# Side-chain substitutions in a nanobody against a DNA ligase BRCT domain

The target is the BRCT domain of DNA ligase from *Mycoplasmopsis pulmonis*.

Target sequence: IQSTKLENKTFLITGTLEKPRDFYKNLIIQNGGIISSSISKKLDYLIVGQNPGSKEKKAMELNIKIIDEEFLKKMLE

Starting nanobody, numbered sequentially along the chain: QLQLVESGGGLVQAGGSMRLSCAASRNSDIGAMGWHRQAPGKQRELVAKIVLKYTYYADSVKGRFTISRDNTKNTVYLQMNSLKVEDTAVYYCAAEDYDLGRTYWGQGTQVTVSS

Co-folded model of the target and the binder:
């Protein structure tokens, strides 16, 4: 399945989600999104699961949008 | 258009407490809400931000201020305890609409802490 709903948007996953990270990475790529390897001002979205460590704090400092699994699913509807 | 209506504020003695409220006019795709403040002659600075269950506080207010959000009322609160004279500022509510990539601001409310 292919769409452009996430086109030109960059994502980074942190913490533990309901399904494995590869499931969500593939879902994002299939819809035109880009997976980032690190947190920076160029990152559009940080997807947070349980026990995300320090990345959410850095995202808030850099004004990066923080979303959860439910918000990601909503973006794809 | 999103409107933010702030309430609270006023005059309080140092060491005292005050609670600010900010209600959003509609339930939209608001990702983050927070409070900024601007003292006379200074730049507006982030005080506290809440997104999902995560909170962020400026070092100057950690341990004294608490941000919370009532999603059923689209309202964010700032509980300010152990207030200091240097907390005197106009406090602005902010809301980030993730779909539009825009930040909306309230009108500001004055908090004055007297010694």
């Amino acid at each position: 399945i292919q769409s452009t709903k996430l086109e030109n948007k960059t994502f980074l996953i942190t913490g533990t989600l309901e399904k494995p990270r590869d499931f969500y990475k593939n879902l994002i790529i299939q819809n035109g999104g880009i997976i980032s390897s690190s947190i920076s001002k160029k990152l559009d979205y940080l997807i947070v699961g349980q026990n995300p460590g320090s990345k959410e704090k850095k995202a808030m400092e850099l004004n990066i949008k923080i979303i959860d699994e439910e918000f990601l699913k909503k973006m794809l509807e | 258009q999103l409107q933010l209506v702030e309430s609270g504020g006023g005059l309080v003695q140092a060491g005292g407490s005050m609670r600010l409220s900010c209600a959003a006019s509609r339930n939209s795709d608001i990702g983050a809400m927070g409070w900024h403040r601007q003292a006379p002659g200074k730049q507006r600075e982030l005080v506290a931000k809440i997104v999902l269950k995560y909170t962020y506080y400026a070092d100057s207010v950690k341990g004294r201020f608490t941000i919370s959000r009532d999603n059923t009322k689209n309202t964010v609160y700032l509980q300010m305890n152990s207030l200091k004279v240097e907390d005197t500022a106009v406090y602005y509510c902010a809301a980030e609409d993730y779909d539009l990539g825009r930040t909306y601001w309230g009108q500001g409310t004055q908090v004055t802490v007297s010694s």

All structures and binding changes described here are computational predictions, not experimental observations.

## Trial 1: V51R

The CDR2 substitution V51R ranks lower than the starting design. Valine rests against target M60 and I66, whereas the arginine variant cannot be placed reliably on the target. A long, charged side chain probably fits poorly against these nonpolar neighbours, and V51 stays.

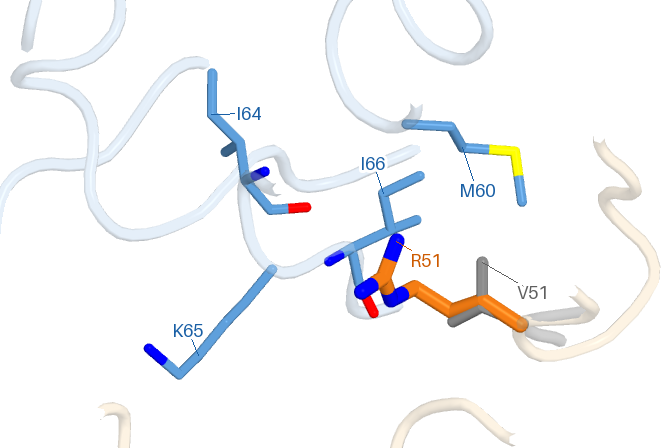
V51R laid onto the earlier design's pose, with the old side chain gray, the new one orange, and target M60, I64, K65 and I66 blue. Each close-up shows one of several predicted models, with close polar atoms joined by dashes; only those that persist from model to model count as bonds in the text.

## Trial 2: D29F

In CDR1, D29F is predicted to boost binding greatly. Aspartate forms a salt bridge with target K74, while phenylalanine lies against target F71, K74 and M75. Covering this patch, including the hydrocarbon part of the lysine, appears to be worth more than the charge pair.

Elsewhere, binder Y54 trades target P52 for I66, the backbone of binder Y98 gains a hydrogen bond to target Y45, and binder D99 gains a salt bridge to target K9. This variant becomes the best design so far.

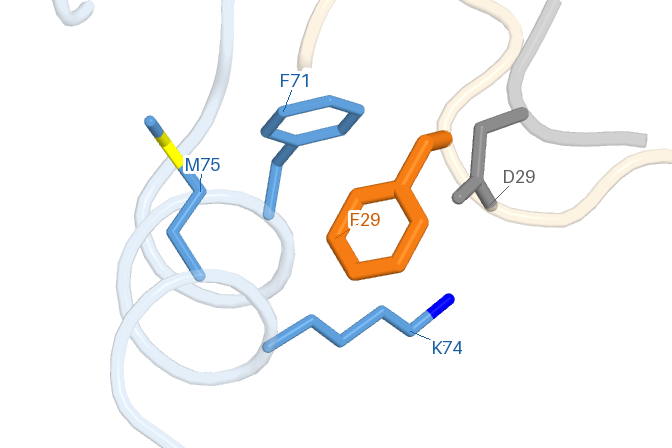
D29F beside target F71, K74 and M75.

## Trial 3: Y98E

Y98E, in CDR3, ranks far lower than the best design so far. Tyrosine contacts target K65, I67 and F71, and its backbone hydrogen-bonds to target Y45. With glutamate, no dependable binding arrangement emerges. Although an acid could in principle pair with the lysine, it likely cannot replace the ring's broad nonpolar surface.

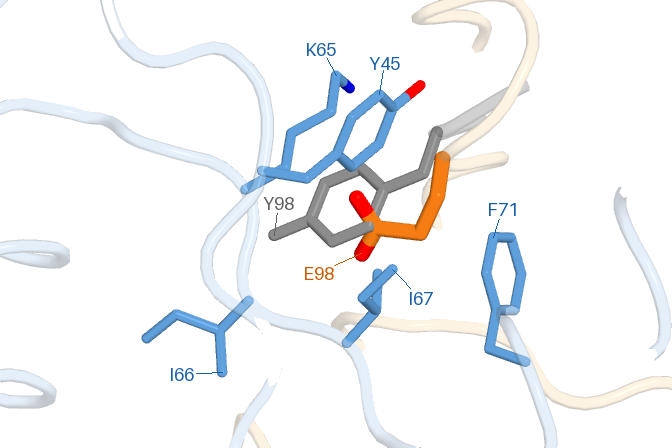
Y98E with target Y45, K65, I67 and F71.

## Trial 4: F29V and G101S

Together, F29V and G101S are predicted to diminish binding sharply. Valine keeps target F71 but no longer reaches K74 or M75. Serine hydrogen-bonds to target K65, which glycine only grazes. The links from binder Y98 to target Y45 and from binder D99 to target K9 also disappear. The smaller side chain at 29 is a plausible cause, though the pair does not isolate it.

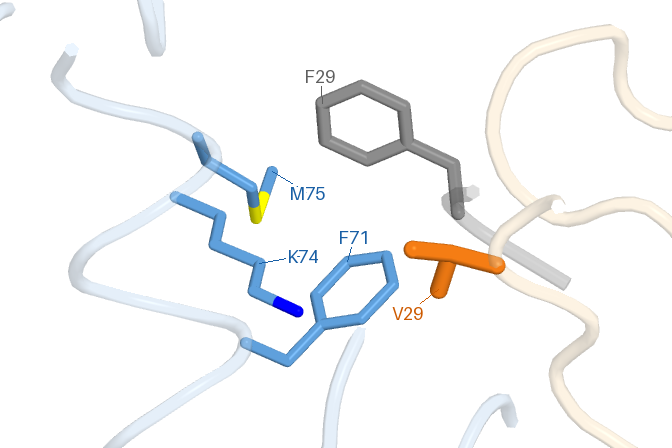
F29V near target F71, K74 and M75.

## Trial 5: Y54F and Y56R

Combining Y54F with Y56R leaves predicted binding essentially unchanged. Phenylalanine preserves tyrosine's contacts with target V48, E56 and I66 and adds P52. At binder position 56, arginine lies along target M60 and E61, where tyrosine only brushes M60. The hydroxyl at 54 seems dispensable, unless the substitutions offset each other. Neither is carried forward.

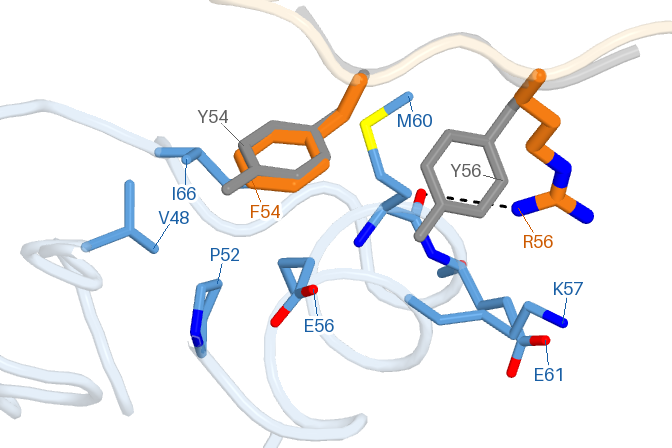
Y54F and Y56R among target V48, P52, E56, M60, E61 and I66.

## Trial 6: L52I and Y54K

The variant carrying L52I and Y54K ranks far lower. Before the change, binder L52 meets target I67 and D68, and binder Y54 meets target V48, E56 and I66. Afterwards, the nanobody's placement is uncertain. Isoleucine branches closer to the backbone than leucine, and lysine replaces a ring with a flexible, charged chain, so either could upset the fit.

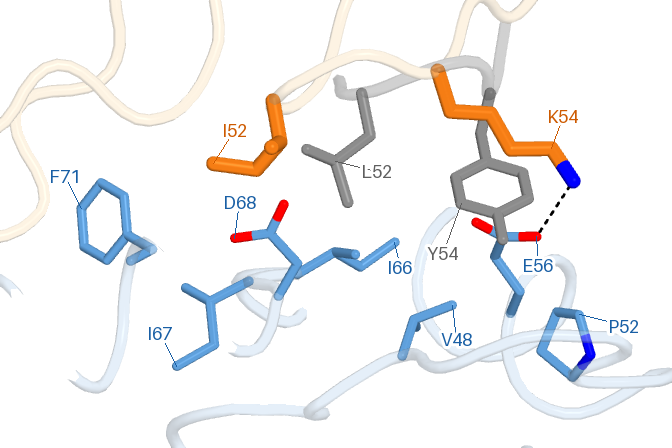
L52I and Y54K with target V48, E56, I66, I67 and D68.

## Trial 7: V51G and L52N

Pairing V51G with L52N is predicted to diminish binding severely. The original valine covers target M60 and I66, and the leucine covers target I67 and D68. The variant has no trustworthy pose to compare. Glycine removes a side chain and loosens the backbone, while asparagine adds polarity, so CDR2 probably loses much of its hydrophobic grip.

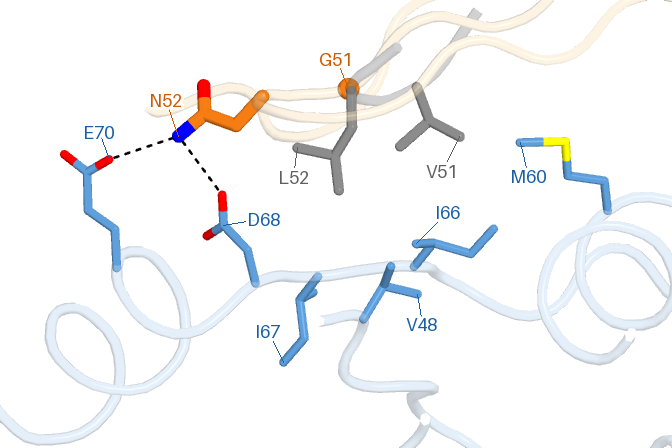
V51G and L52N near target M60, I66, I67 and D68.

## Trial 8: I30T

With I30T, the design ranks lower. Isoleucine only skims target F71, while threonine sits against it and hydrogen-bonds to target K74. Binder L52, Y54 and Y56 also gain contacts, with target I66, P52 and E61 respectively. However, binder F29 loses its hold on target F71, K74 and M75. The likely lesson is that a new hydrogen bond can cost more than it returns if it displaces a well-seated neighbour.

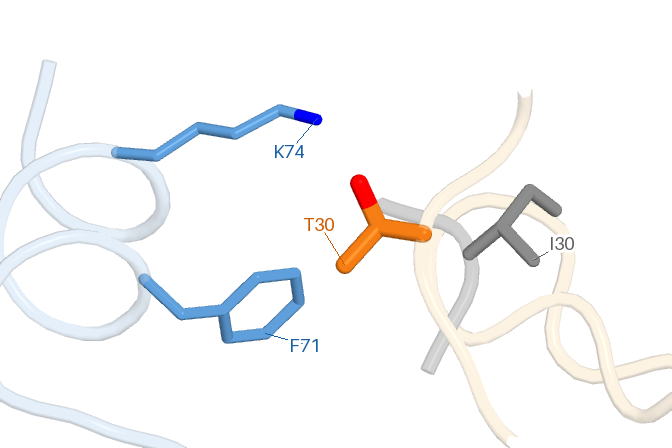
I30T beside target F71 and K74.

## Trial 9: K49D and E96T

K49D plus E96T ranks far lower. Binder K49 leans on target M60 and hydrogen-bonds to target N63, which binder E96 scarcely reaches. The modelled complex of the variant is too uncertain to interpret. Aspartate reverses the charge at 49 and may be too short to make the same contacts, but E96T could also contribute.

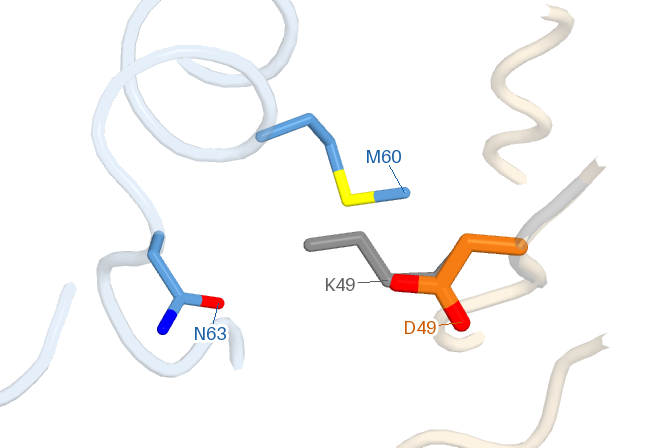
K49D laid onto the earlier design's pose, with target M60 and N63.

## Trial 10: F29D and Y56K

Introducing F29D alongside Y56K is predicted to diminish binding. Aspartate makes only glancing contact with target F71 and K74, giving up the ring's coverage of these residues and M75. Binder D99 also loses its salt bridge to target K9. Lysine at 56 engages target M60 more closely than tyrosine and hydrogen-bonds to its backbone, but this apparently cannot compensate.

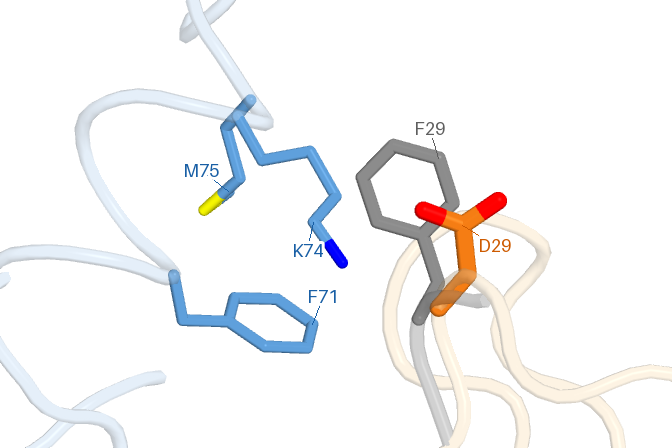
F29D with target F71, K74 and M75.

## Trial 11: L52S and R102K

The L52S and R102K pair ranks far lower. Serine hydrogen-bonds to target D68 but loses leucine's contact with target I67. Neither side chain at 102 touches the target consistently, which makes L52S the likelier cause.

The changes spread across the interface. Binder F29 loses target K74, and binder Y54 shifts from target I66 to P52. Binder Y98 settles against target Y45 but exchanges its hydrogen bond there for one to the backbone of target I66.

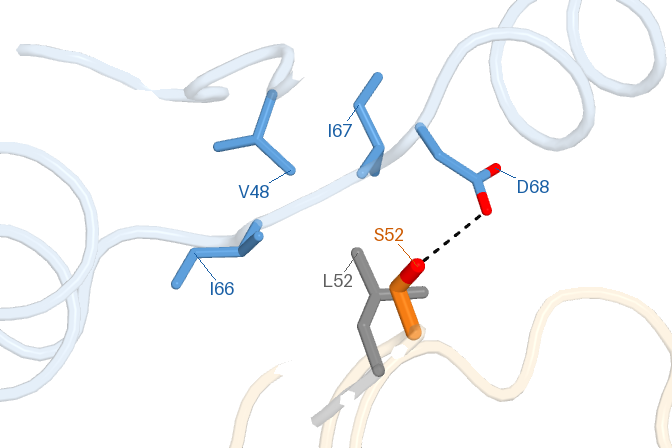
L52S among target V48, I66, I67 and D68.

## Trial 12: K49V

On its own, K49V is predicted to diminish binding. Valine still touches target M60 but cannot supply lysine's hydrogen bond to target N63. A new contact between binder L52 and target I66 does not make up the difference. Position 49 therefore seems to favor a long side chain with a polar tip, and lysine is retained.

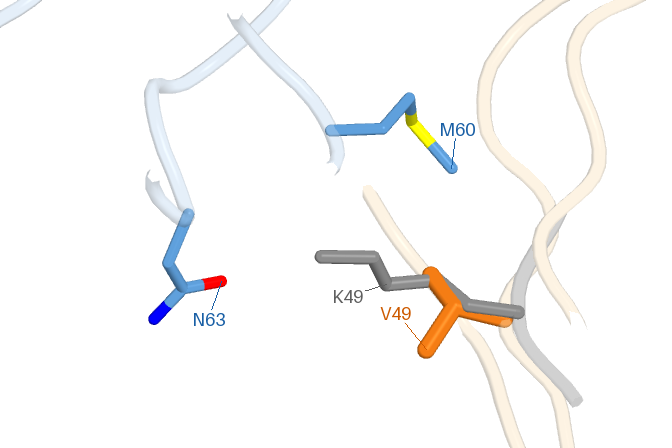
K49V beside target M60 and N63.

## Trial 13: Y56W and D99L

Y56W with D99L ranks higher. Tryptophan, like tyrosine, only brushes target M60. At 99, leucine gives up the salt bridge to target K9 and rests on target M75, while the backbone of binder S28 gains a hydrogen bond to target K74.

Extending the nonpolar contact around the patch that binder F29 covers is a reasonable explanation, although neither substitution is tested alone. Both join F29 in the best design so far.

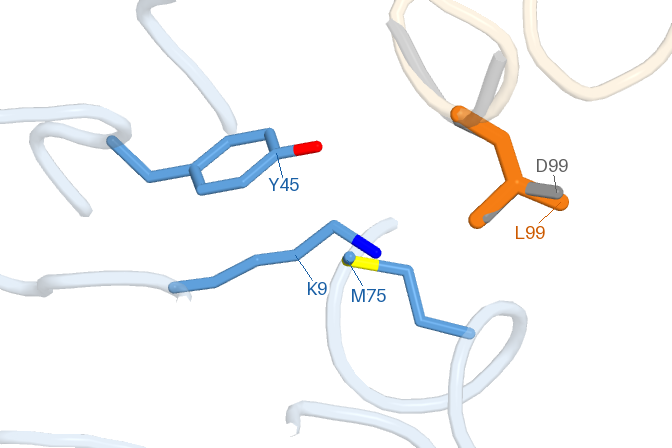
D99L with target K9, Y45 and M75.

## Trial 14: F29D and R102K

Against this updated design, F29D with R102K ranks lower. Phenylalanine's contacts with target F71, K74 and M75 again dwindle to light touches on F71 and K74, and position 102 has no steady partner before or after. Binder L99 spreads onto target F71 and K74, and binder K49 hydrogen-bonds to the backbone of target M60. These adjustments seem insufficient to replace the ring.

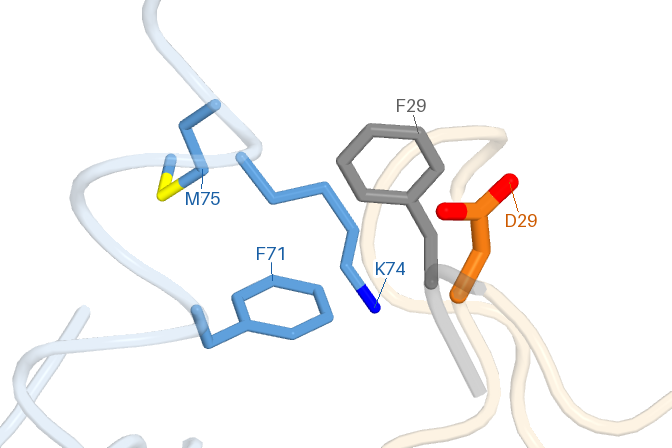
F29D near target F71, K74 and M75.

## Trial 15: F29I and Y54M

F29I and Y54M together are predicted to diminish binding greatly. Isoleucine holds target F71 but loses K74 and M75. Binder Y54 now contacts target E56, M60 and I66, and methionine drops I66. The hydrogen bond from binder S28 to target K74 also goes. Both replacements are hydrophobic, suggesting that aromatic shape matters at one or both positions.

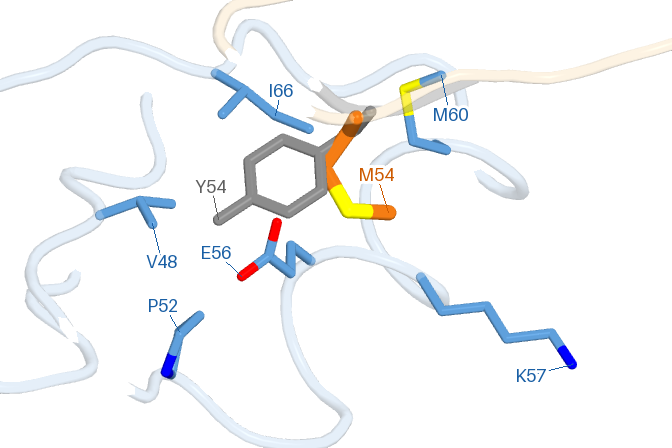
Y54M among target V48, P52, E56, M60 and I66.

## Trial 16: L99M

L99M ranks about level with the best design so far. Methionine rests on target M75 just as leucine does, so this position appears to accept either of these similarly sized nonpolar side chains. Leucine stays.

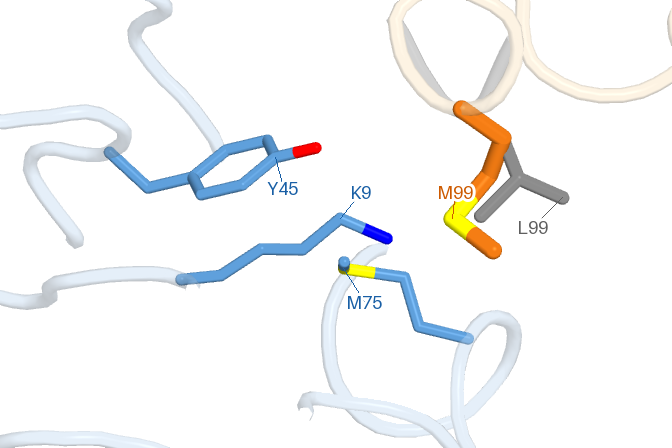
L99M beside target K9, Y45 and M75.

## Trial 17: L52W

The single substitution L52W ranks far lower. Leucine fits against target I66, I67 and D68. Tryptophan keeps target D68 and reaches V48 but leaves the isoleucines, and binder S28 loses its backbone hydrogen bond to target K74. The bulky ring probably cannot sit where leucine does, so more hydrophobic surface brings no benefit here.

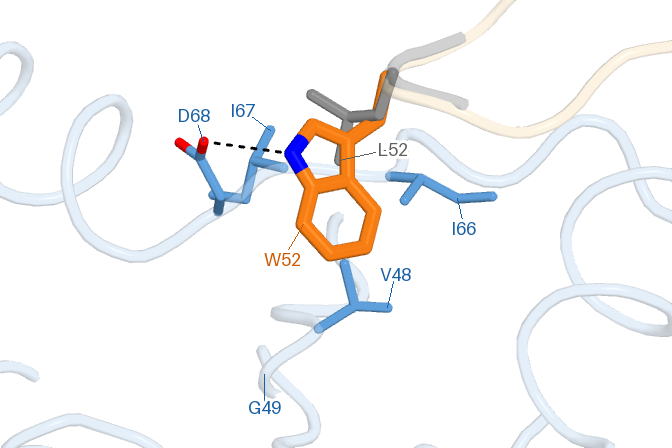
L52W with target V48, I66, I67 and D68.

## Trial 18: Y54R and Y98Q

Combining Y54R and Y98Q is predicted to diminish binding steeply. Binder Y54 covers target E56, M60 and I66, while binder Y98 covers target K65, I67 and F71. With both rings replaced, no convincing pose is found. The effects cannot be separated, but they echo trials 3 and 6, which also put strongly polar side chains at these positions.

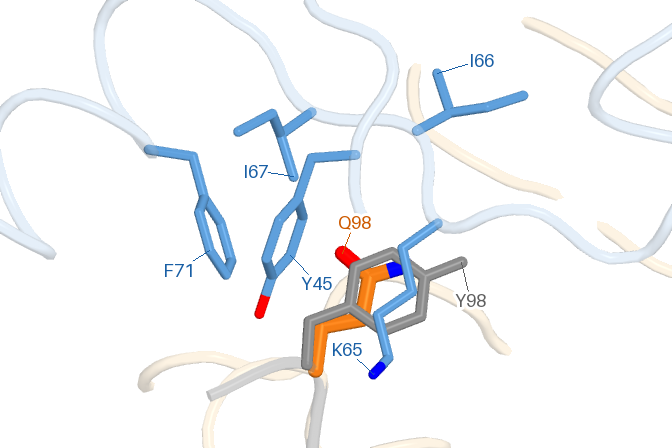
Y98Q near target Y45, K65, I67 and F71.

## Trial 19: W56K and Y98F

W56K together with Y98F is predicted to boost binding. Phenylalanine retains tyrosine's contacts with target K65, I67 and F71. The hydrogen bond to target Y45 survives because it uses the binder's backbone rather than the hydroxyl. Lysine at 56 grazes target M60, E61 and N63, where tryptophan grazes only M60, and binder K49 loses its contact with target M60. These contacts do not clearly explain the gain. Both substitutions are kept.

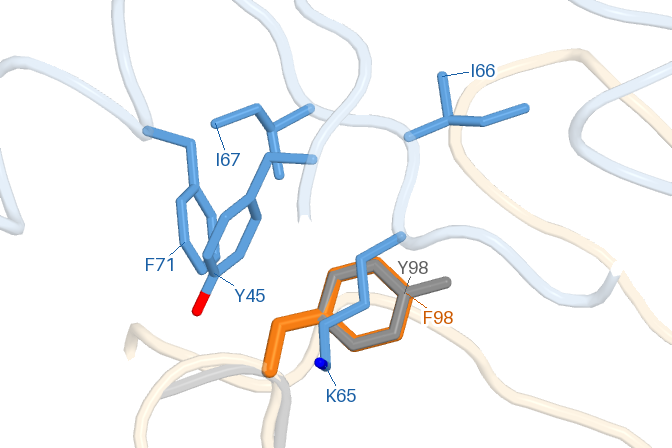
Y98F with target Y45, K65, I67 and F71.

## What this target wants from a binder

The design from trial 19 is the best overall and ranks far higher than the start, from which it differs by D29F, Y56K, Y98F and D99L. Its interface is predicted with confidence.

Final nanobody sequence: QLQLVESGGGLVQAGGSMRLSCAASRNSFIGAMGWHRQAPGKQRELVAKIVLKYTKYADSVKGRFTISRDNTKNTVYLQMNSLKVEDTAVYYCAAEDFLLGRTYWGQGTQVTVSS

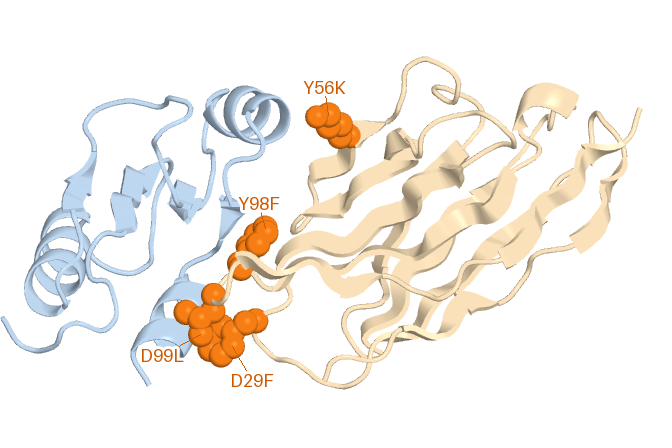
The whole final complex, with the target pale blue, the binder pale orange, and the side chains that differ from the start as orange spheres.

The predictions favor nonpolar coverage of the target helix bearing F71, K74 and M75. Phenylalanine at binder position 29 has the clearest support, since every variant replacing it with aspartate, valine or isoleucine ranks lower. Keeping binder I30 appears to help that ring stay seated, and leucine or methionine at 99 adds contact with target M75.

Around the target strand containing K65, I66 and I67, the predictions favor valine at binder position 51, leucine at 52, and aromatic rings at 54 and 98, where the tyrosine hydroxyl seems optional. Lysine at 49 supplies a hydrogen bond to target N63, while binder position 56 appears peripheral and tolerant.

The predictions argue against charged or strongly polar side chains at binder positions 29, 51, 52, 54 and 98, although much of that evidence comes from paired substitutions. They also disfavor shortening K49, placing a bulky ring at 52, or adding a hydrogen bond at the expense of a well-fitted hydrophobic contact.